# Nanobody variants against a Chryseobacterium immunity protein

The target is immunity protein 22 of a polymorphic toxin system from the Chryseobacterium group.

Target sequence: MKIDISYIGKITIKSLRDYILDNELEDEKVIILNKYNFDDIILEHLSTYKESAKFPYYIIGTLIEEDPFSRISLNRIGVINDYDYDFDYNNEDSDLNFY

Starting nanobody, numbered sequentially along the chain: QVQLVESGGGLVQPGGSLRLSCAASGFTFSRFAMNWVRQPPGKGLEWVSGINSSGDSTTYADSVEGRFTIIRDNDKKMVYLQMTSLKTEDTAVYYCAREPRSRRNVGGSLGEVEGQGTQVTVSS

A model of the two together, with the target as the first chain:
């Protein structure tokens, strides 16, 4: 599986949205983030909208997830096809599930 | 399971300072962003501040920025809110909350508020 890794500057809701638009990401793409960058997005959502993010989390229809492969370094984004992403793996059995 | 215990509230005069504490247990504390929220008398919950899981990124409501500081200690499983330059409008019950990070973390609109809160009263 190939992961398209990019640097987009500071990872914010705006910079992710701009990246999605500028690169015309297709419906079948998922952006995966390092744990810290994912946390920052969730916090930004809260501070911006005054309510906690809902999951699964989308920006302009593109799914945003924490990296399940531990391959995305801090302040980088990964882009994968959604058929390479196992929703059950990340949403059912991730690190939230008892290791 | 998730337990959050707030303390450190009290009665202070305007311009005073307080440090609130939140002791967390029942979950892997270092994996979660944490928030402070408050409930002023007769009003709903209001978000105050948030801190990411490592503690290196923080955010604040406009009304408290520059006066309040959120800090965490992952070794002690603690979150703190250092409050300075307190105003009468800061009078509220203060709660810490765990920020959800997946559909398995179900909470209210301002995260998982589990504790009894701690009363802060700013009055002449």

All structures and changes in binding are computed predictions, and none has been checked by measurement.

## 1. S30→Y + N52→H

The S30→Y + N52→H mutant ranks worse than the start, which remains the incumbent. Rings replace small polar side chains in the first and second binding loops (CDR1 and CDR2). Neither design is placed reliably on the target, so contacts cannot explain the result.

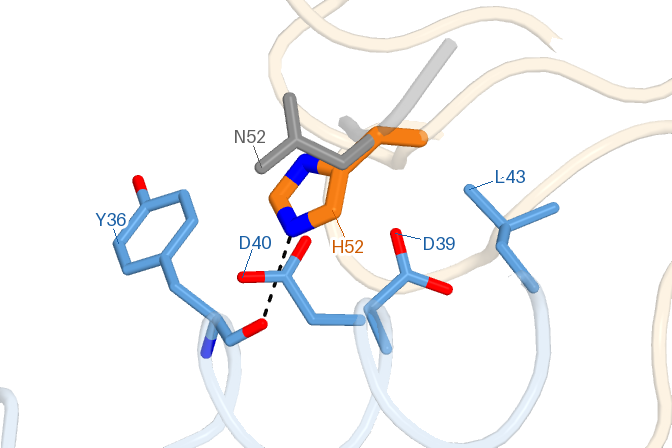
Binder edit N52→H, with the old side chain in gray, the new one in orange, and target Y36, D39, D40 and L43 in blue. These views use one predicted model apiece and draw its polar contacts as dashes; only those that persist from model to model count as bonds in the text.

## 2. R101→L

R101→L is expected to hurt binding. It trades a positive charge in the third loop, CDR3, for a hydrophobic branch, but both poses are too uncertain to identify a lost partner.

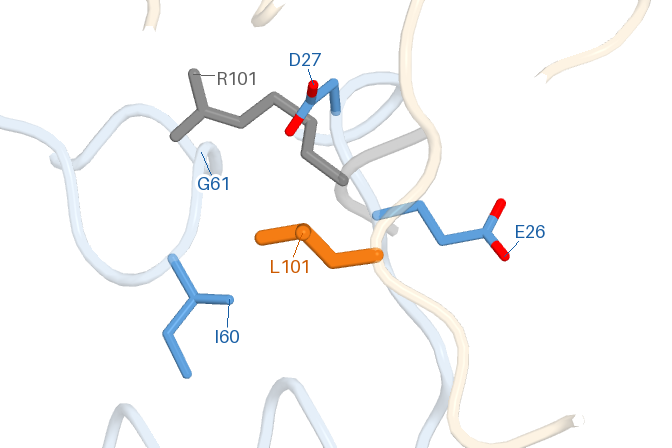
R101→L, with the old binder laid onto the new pose, near target E26, D27, I60 and G61.

## 3. R31→K + S102→G

Predicted affinity is lower with R31→K + S102→G. Lysine keeps the charge in CDR1, while glycine removes a hydroxyl and may loosen CDR3. The binding mode remains unresolved.

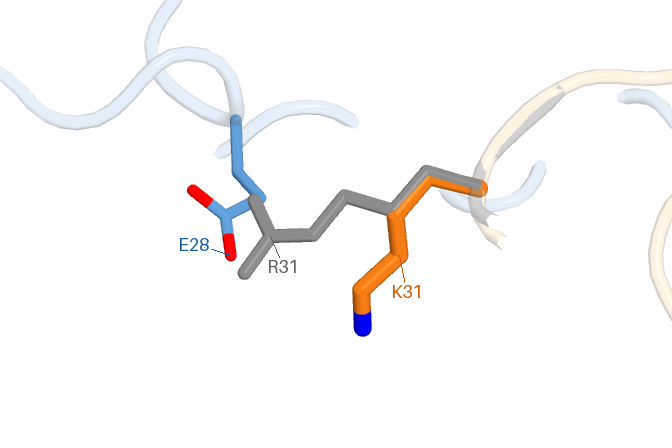
R31→K near target E28, with the old binder superposed on the new pose.

## 4. S109→G + L110→Q

The S109→G + L110→Q mutant is predicted to bind worse. CDR3 loses a hydroxyl and exchanges a hydrophobic side chain for an amide, with no dependable contacts to show which matters.

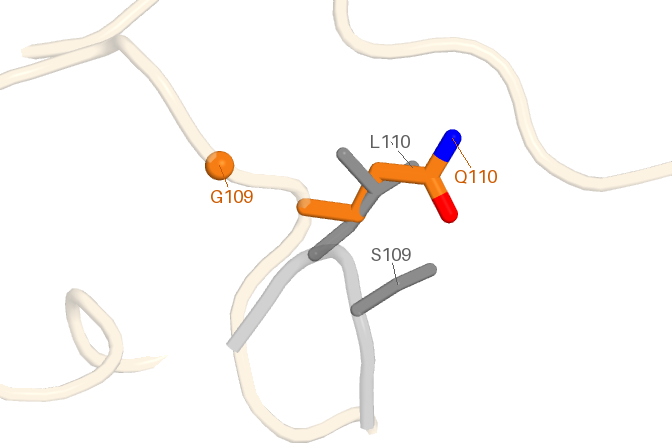
S109→G + L110→Q, with the old binder overlaid on the new pose and no target residue near enough to draw.

## 5. G108→S + L110→G

G108→S + L110→G ranks worse. As in mutant 4, binder L110 is lost, but the paired edits and uncertain placement leave its role open.

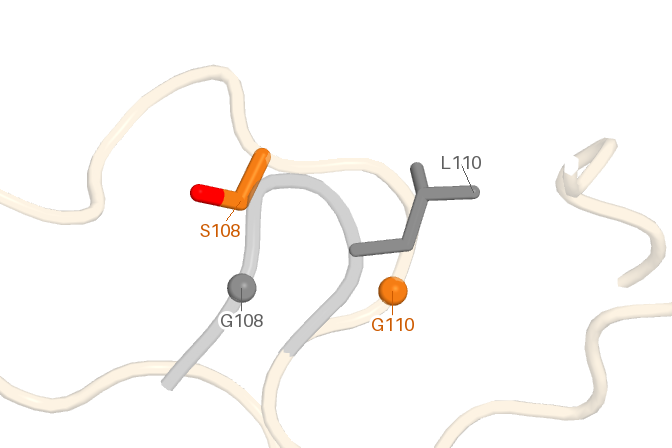
G108→S + L110→G, with the old binder aligned to the new pose and no target residue within drawing range.

## 6. A33→F

With A33→F, predicted affinity is lower, and the start is still the incumbent. A phenyl ring may be too bulky for this CDR1 position, although no trustworthy pose supports that inference.

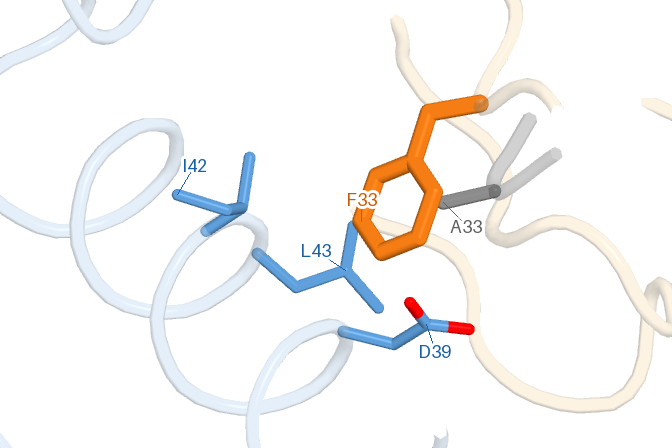
A33→F beside target D39, I42 and L43.

## 7. N35→S

N35→S ranks far better and becomes the incumbent. The nanobody now adopts a well-defined pose, in which its S35, just after the CDR1 loop, only grazes target L46. So slight a contact does not account for the gain. The shorter side chain may instead leave room for the neighbouring loops to settle against the target helix.

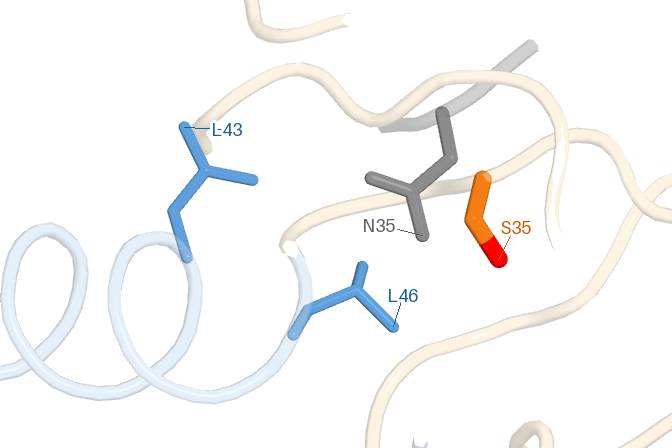
N35→S with target L43 and L46.

## 8. N52→W

Added to the S35 incumbent, N52→W is predicted to bind far worse. Binder N52 lightly contacts target D39, D40 and L43, whereas the mutant has no reliable placement. A large indole probably fits poorly against this acidic stretch of helix.

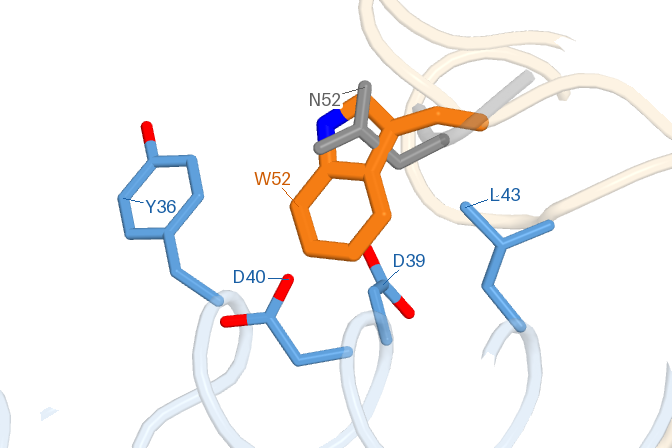
N52→W with target Y36, D39, D40 and L43.

## 9. S54→R + S57→N

S54→R + S57→N is expected to help, and both edits join N35→S in the incumbent. Binder S54 has no consistent partner, but R54 lies against target Y36. Where binder S57 only brushes target D40 and L43, N57 hydrogen-bonds to the first and packs against the second.

Elsewhere, binder N52 gains a hydrogen bond to target D40, and binder R101 to the backbone of target K35. The longer side chains plausibly seat CDR2 more closely, though neither edit can be credited alone.

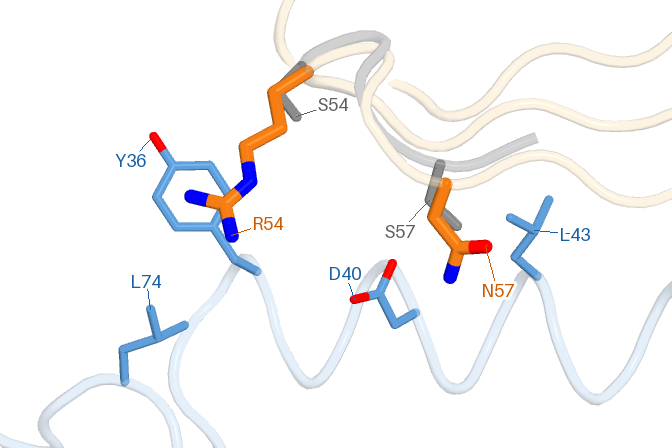
S54→R + S57→N with target Y36, D40, L43 and L74.

## 10. R101→V

Predicted affinity is far lower for R101→V. In the incumbent, R101 forms salt bridges with target D39 and E66, rests on target F38 and hydrogen-bonds to the backbone of target K35. Valine has neither the reach nor the charge for this role, which probably explains why the pose becomes uncertain.

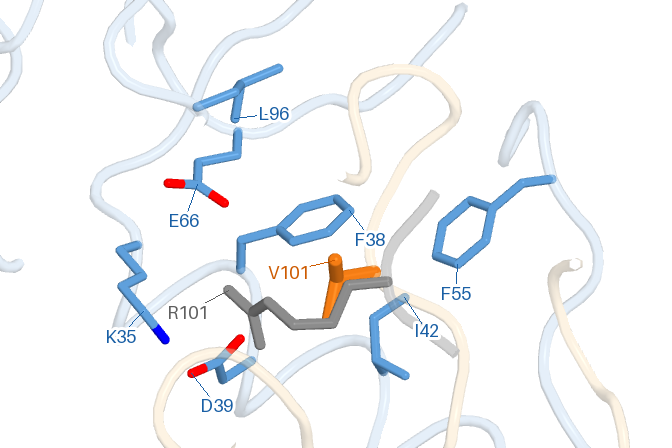
R101→V among target K35, F38, D39, I42, F55, E66 and L96.

## 11. N52→R + R104→S

The N52→R + R104→S mutant ranks far worse. Binder R52 replaces the asparagine's hydrogen bond to target D40 with a salt bridge, packs against target D39 and D40, and bonds to the backbone of target Y36. Binder S104 gives up the arginine's hydrogen bond to the target D88 backbone and its packing against target N97.

The pose shifts, and binder R103 loses its packing against target F55 and its salt bridge with target D88. An attractive local charge pair may thus come at the expense of the wider fit, though the edits are not separated.

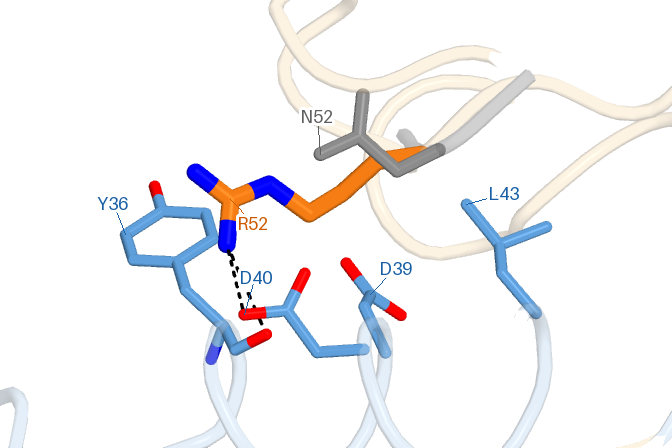
N52→R with target Y36, D39, D40 and L43.

## 12. S109→R

S109→R leaves predicted affinity about the same and is not kept. The main-chain hydrogen bond with target S52 persists, and arginine adds a bond to the backbone of target K50. The backbone pairing appears to matter more than the added contact.

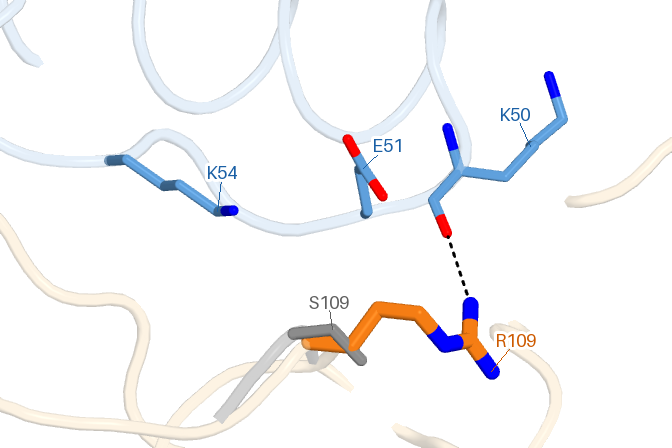
S109→R near target K50, E51 and K54.

## 13. S53→N + R104→S

S53→N + R104→S is expected to hurt. Binder N53 keeps the backbone hydrogen bond to target D39 but exchanges the hydroxyl's bond for packing against target Y36 and D39. Binder S104 loses target D88 and N97 and only skims target L96.

Binder R54 gains contact with target L74, but binder D56 approaches the like-charged target D40, and binder R103 again loses target F55 and D88. That loss recurs in both R104→S mutants, suggesting that serine unsettles this part of CDR3.

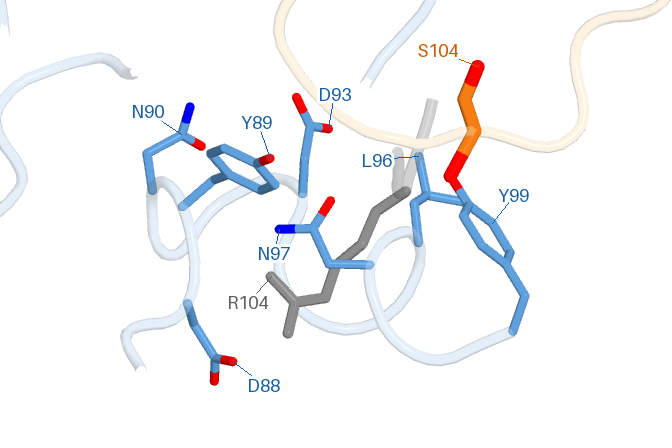
R104→S with target D88, Y89, N90, D93, L96, N97 and Y99.

## 14. S35→L + S102→Y

The S35→L + S102→Y mutant is predicted to bind far worse. Binder L35 presses on target L46 more fully than serine does. Binder Y102 keeps a marginal contact with target F55 and adds equally faint ones with target E66, N90 and E92.

CDR3 contacts rearrange: binder E99 moves from target L46 to I42 and S52, binder P100 leaves target S52, and binder R103 moves from target F55 to F87. Crowding at binder position 35 would fit mutant 7, but the tyrosine may also contribute.

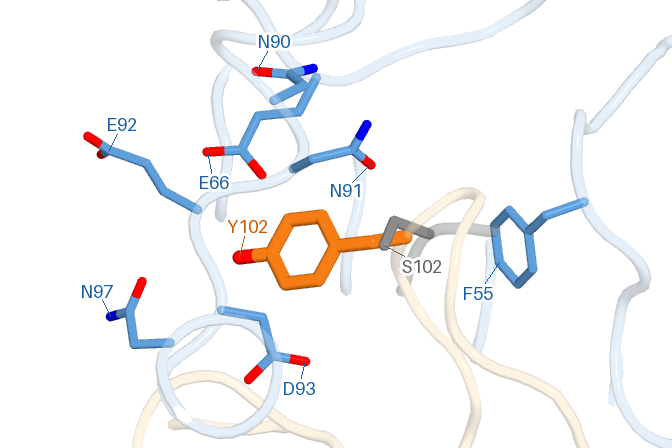
S102→Y with target F55, E66, N90, N91, E92, D93 and N97.

## 15. T59→S + N105→Y

T59→S + N105→Y ranks worse. Binder T59 packs against target L43 and S47, which serine, lacking the methyl group, scarcely reaches. Binder Y105 hydrogen-bonds to target N97, where asparagine has no stable contact. The lost packing may outweigh the new bond.

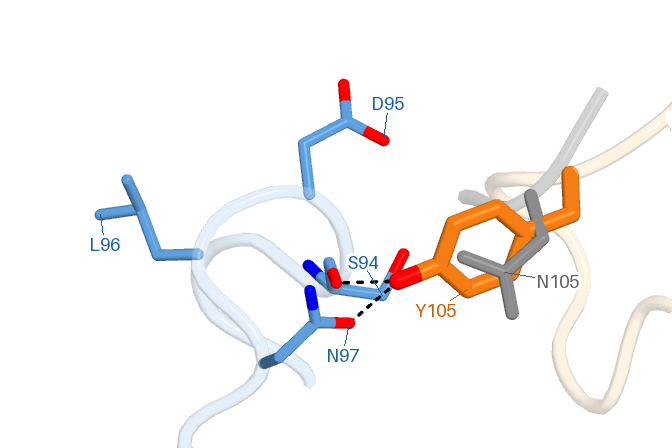
N105→Y beside target S94, D95, L96 and N97.

## 16. R104→H

R104→H ranks about level with the incumbent, which is retained. Histidine gives up the contacts with target D88 and N97 and only brushes target N91. Those contacts therefore seem dispensable, and any cost of serine here may lie in its effect on neighbouring binder R103.

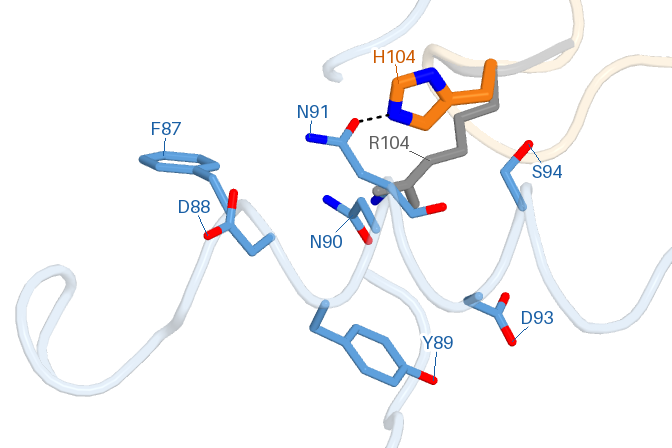
R104→H with target F87, D88, Y89, N90, N91, D93 and S94.

## 17. S53→P

Predicted binding is essentially unchanged by S53→P, and the edit is not carried forward. Proline packs against target D39 in place of serine's backbone and side-chain hydrogen bonds. Binder T28 gains a bond to the target N97 backbone, while binder R101 loses its bond to the target K35 backbone. These changes may roughly cancel.

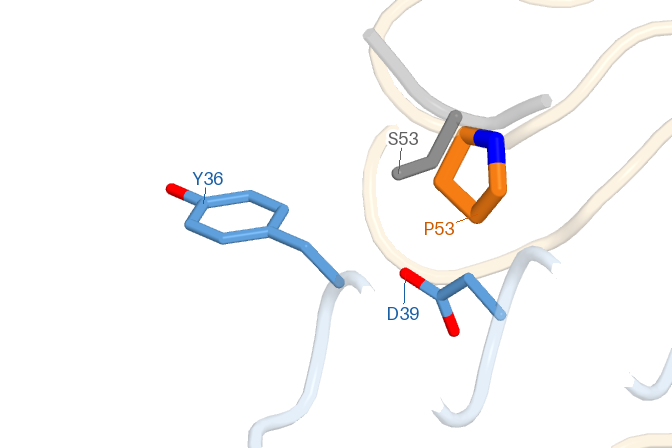
S53→P beside target Y36 and D39.

## 18. F32→A + S109→E

F32→A + S109→E is expected to hurt greatly. Binder F32 has no persistent target contact, and A32 only grazes target D39. Binder E109 loses the main-chain pairing with target S52, and binder G111 loses its backbone bond to the same residue.

Since arginine is tolerated at position 109, glutamate's charge, perhaps repelled by target E51, is a likelier problem than its length. Removing the phenylalanine could also weaken the internal support of CDR1.

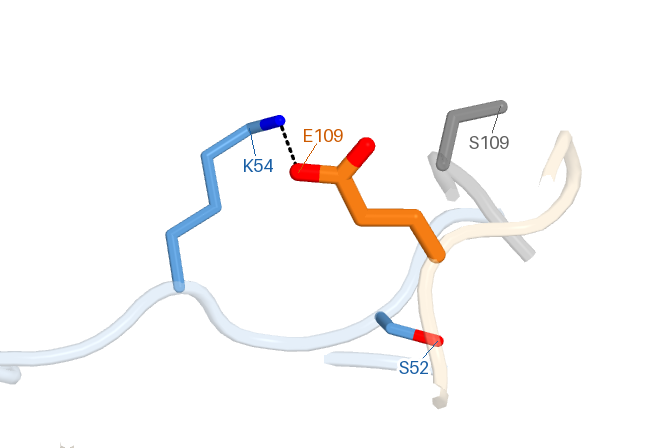
S109→E with target S52 and K54.

## Best design and what the target favors

The best design is mutant 9, carrying N35→S + S54→R + S57→N. It ranks far better than the start, and its interface is predicted with confidence.

Final sequence: QVQLVESGGGLVQPGGSLRLSCAASGFTFSRFAMSWVRQPPGKGLEWVSGINSRGDNTTYADSVEGRFTIIRDNDKKMVYLQMTSLKTEDTAVYYCAREPRSRRNVGGSLGEVEGQGTQVTVSS

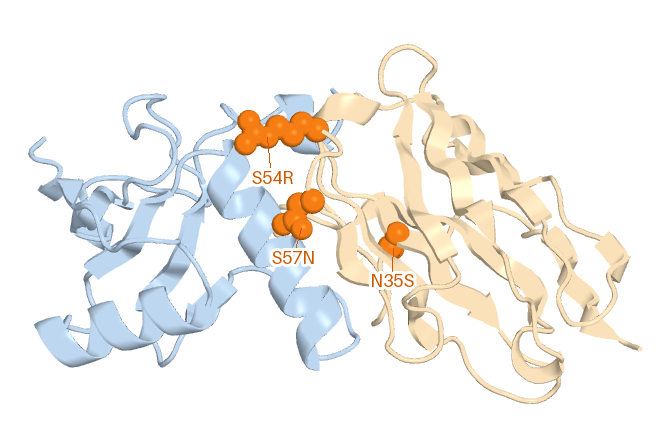
The whole final complex, with the target in pale blue, the binder in pale orange and side chains that differ from the start as orange spheres.

The predictions favor a long, positive arginine at binder position 101, bridging target D39 and E66, and a small serine at position 35 near target L46. Along the same target helix, they favor compact amides at binder 52 and 57 facing target D40, arginine at 54 against target Y36, and threonine at 59 against target L43 and S47. The evidence for 54, 57 and 59 comes from paired edits.

The modelled interface also includes binder R31 paired with target E66, binder W47 against target L46, S47 and K50, and binder R103 against target F55 and D88. The backbone of binder 109 and 111 holds target S52. Proline at binder 53, histidine at 104 and arginine at 109 are each tolerated without predicted gain.

The predictions argue against bulky residues at binder 52 and aliphatic ones at 101 and, less directly, against leucine at 35, serine at 104 and glutamate at 109. They also disfavor adding local contacts at the expense of those that CDR3 already makes with target S52, F55 and D88.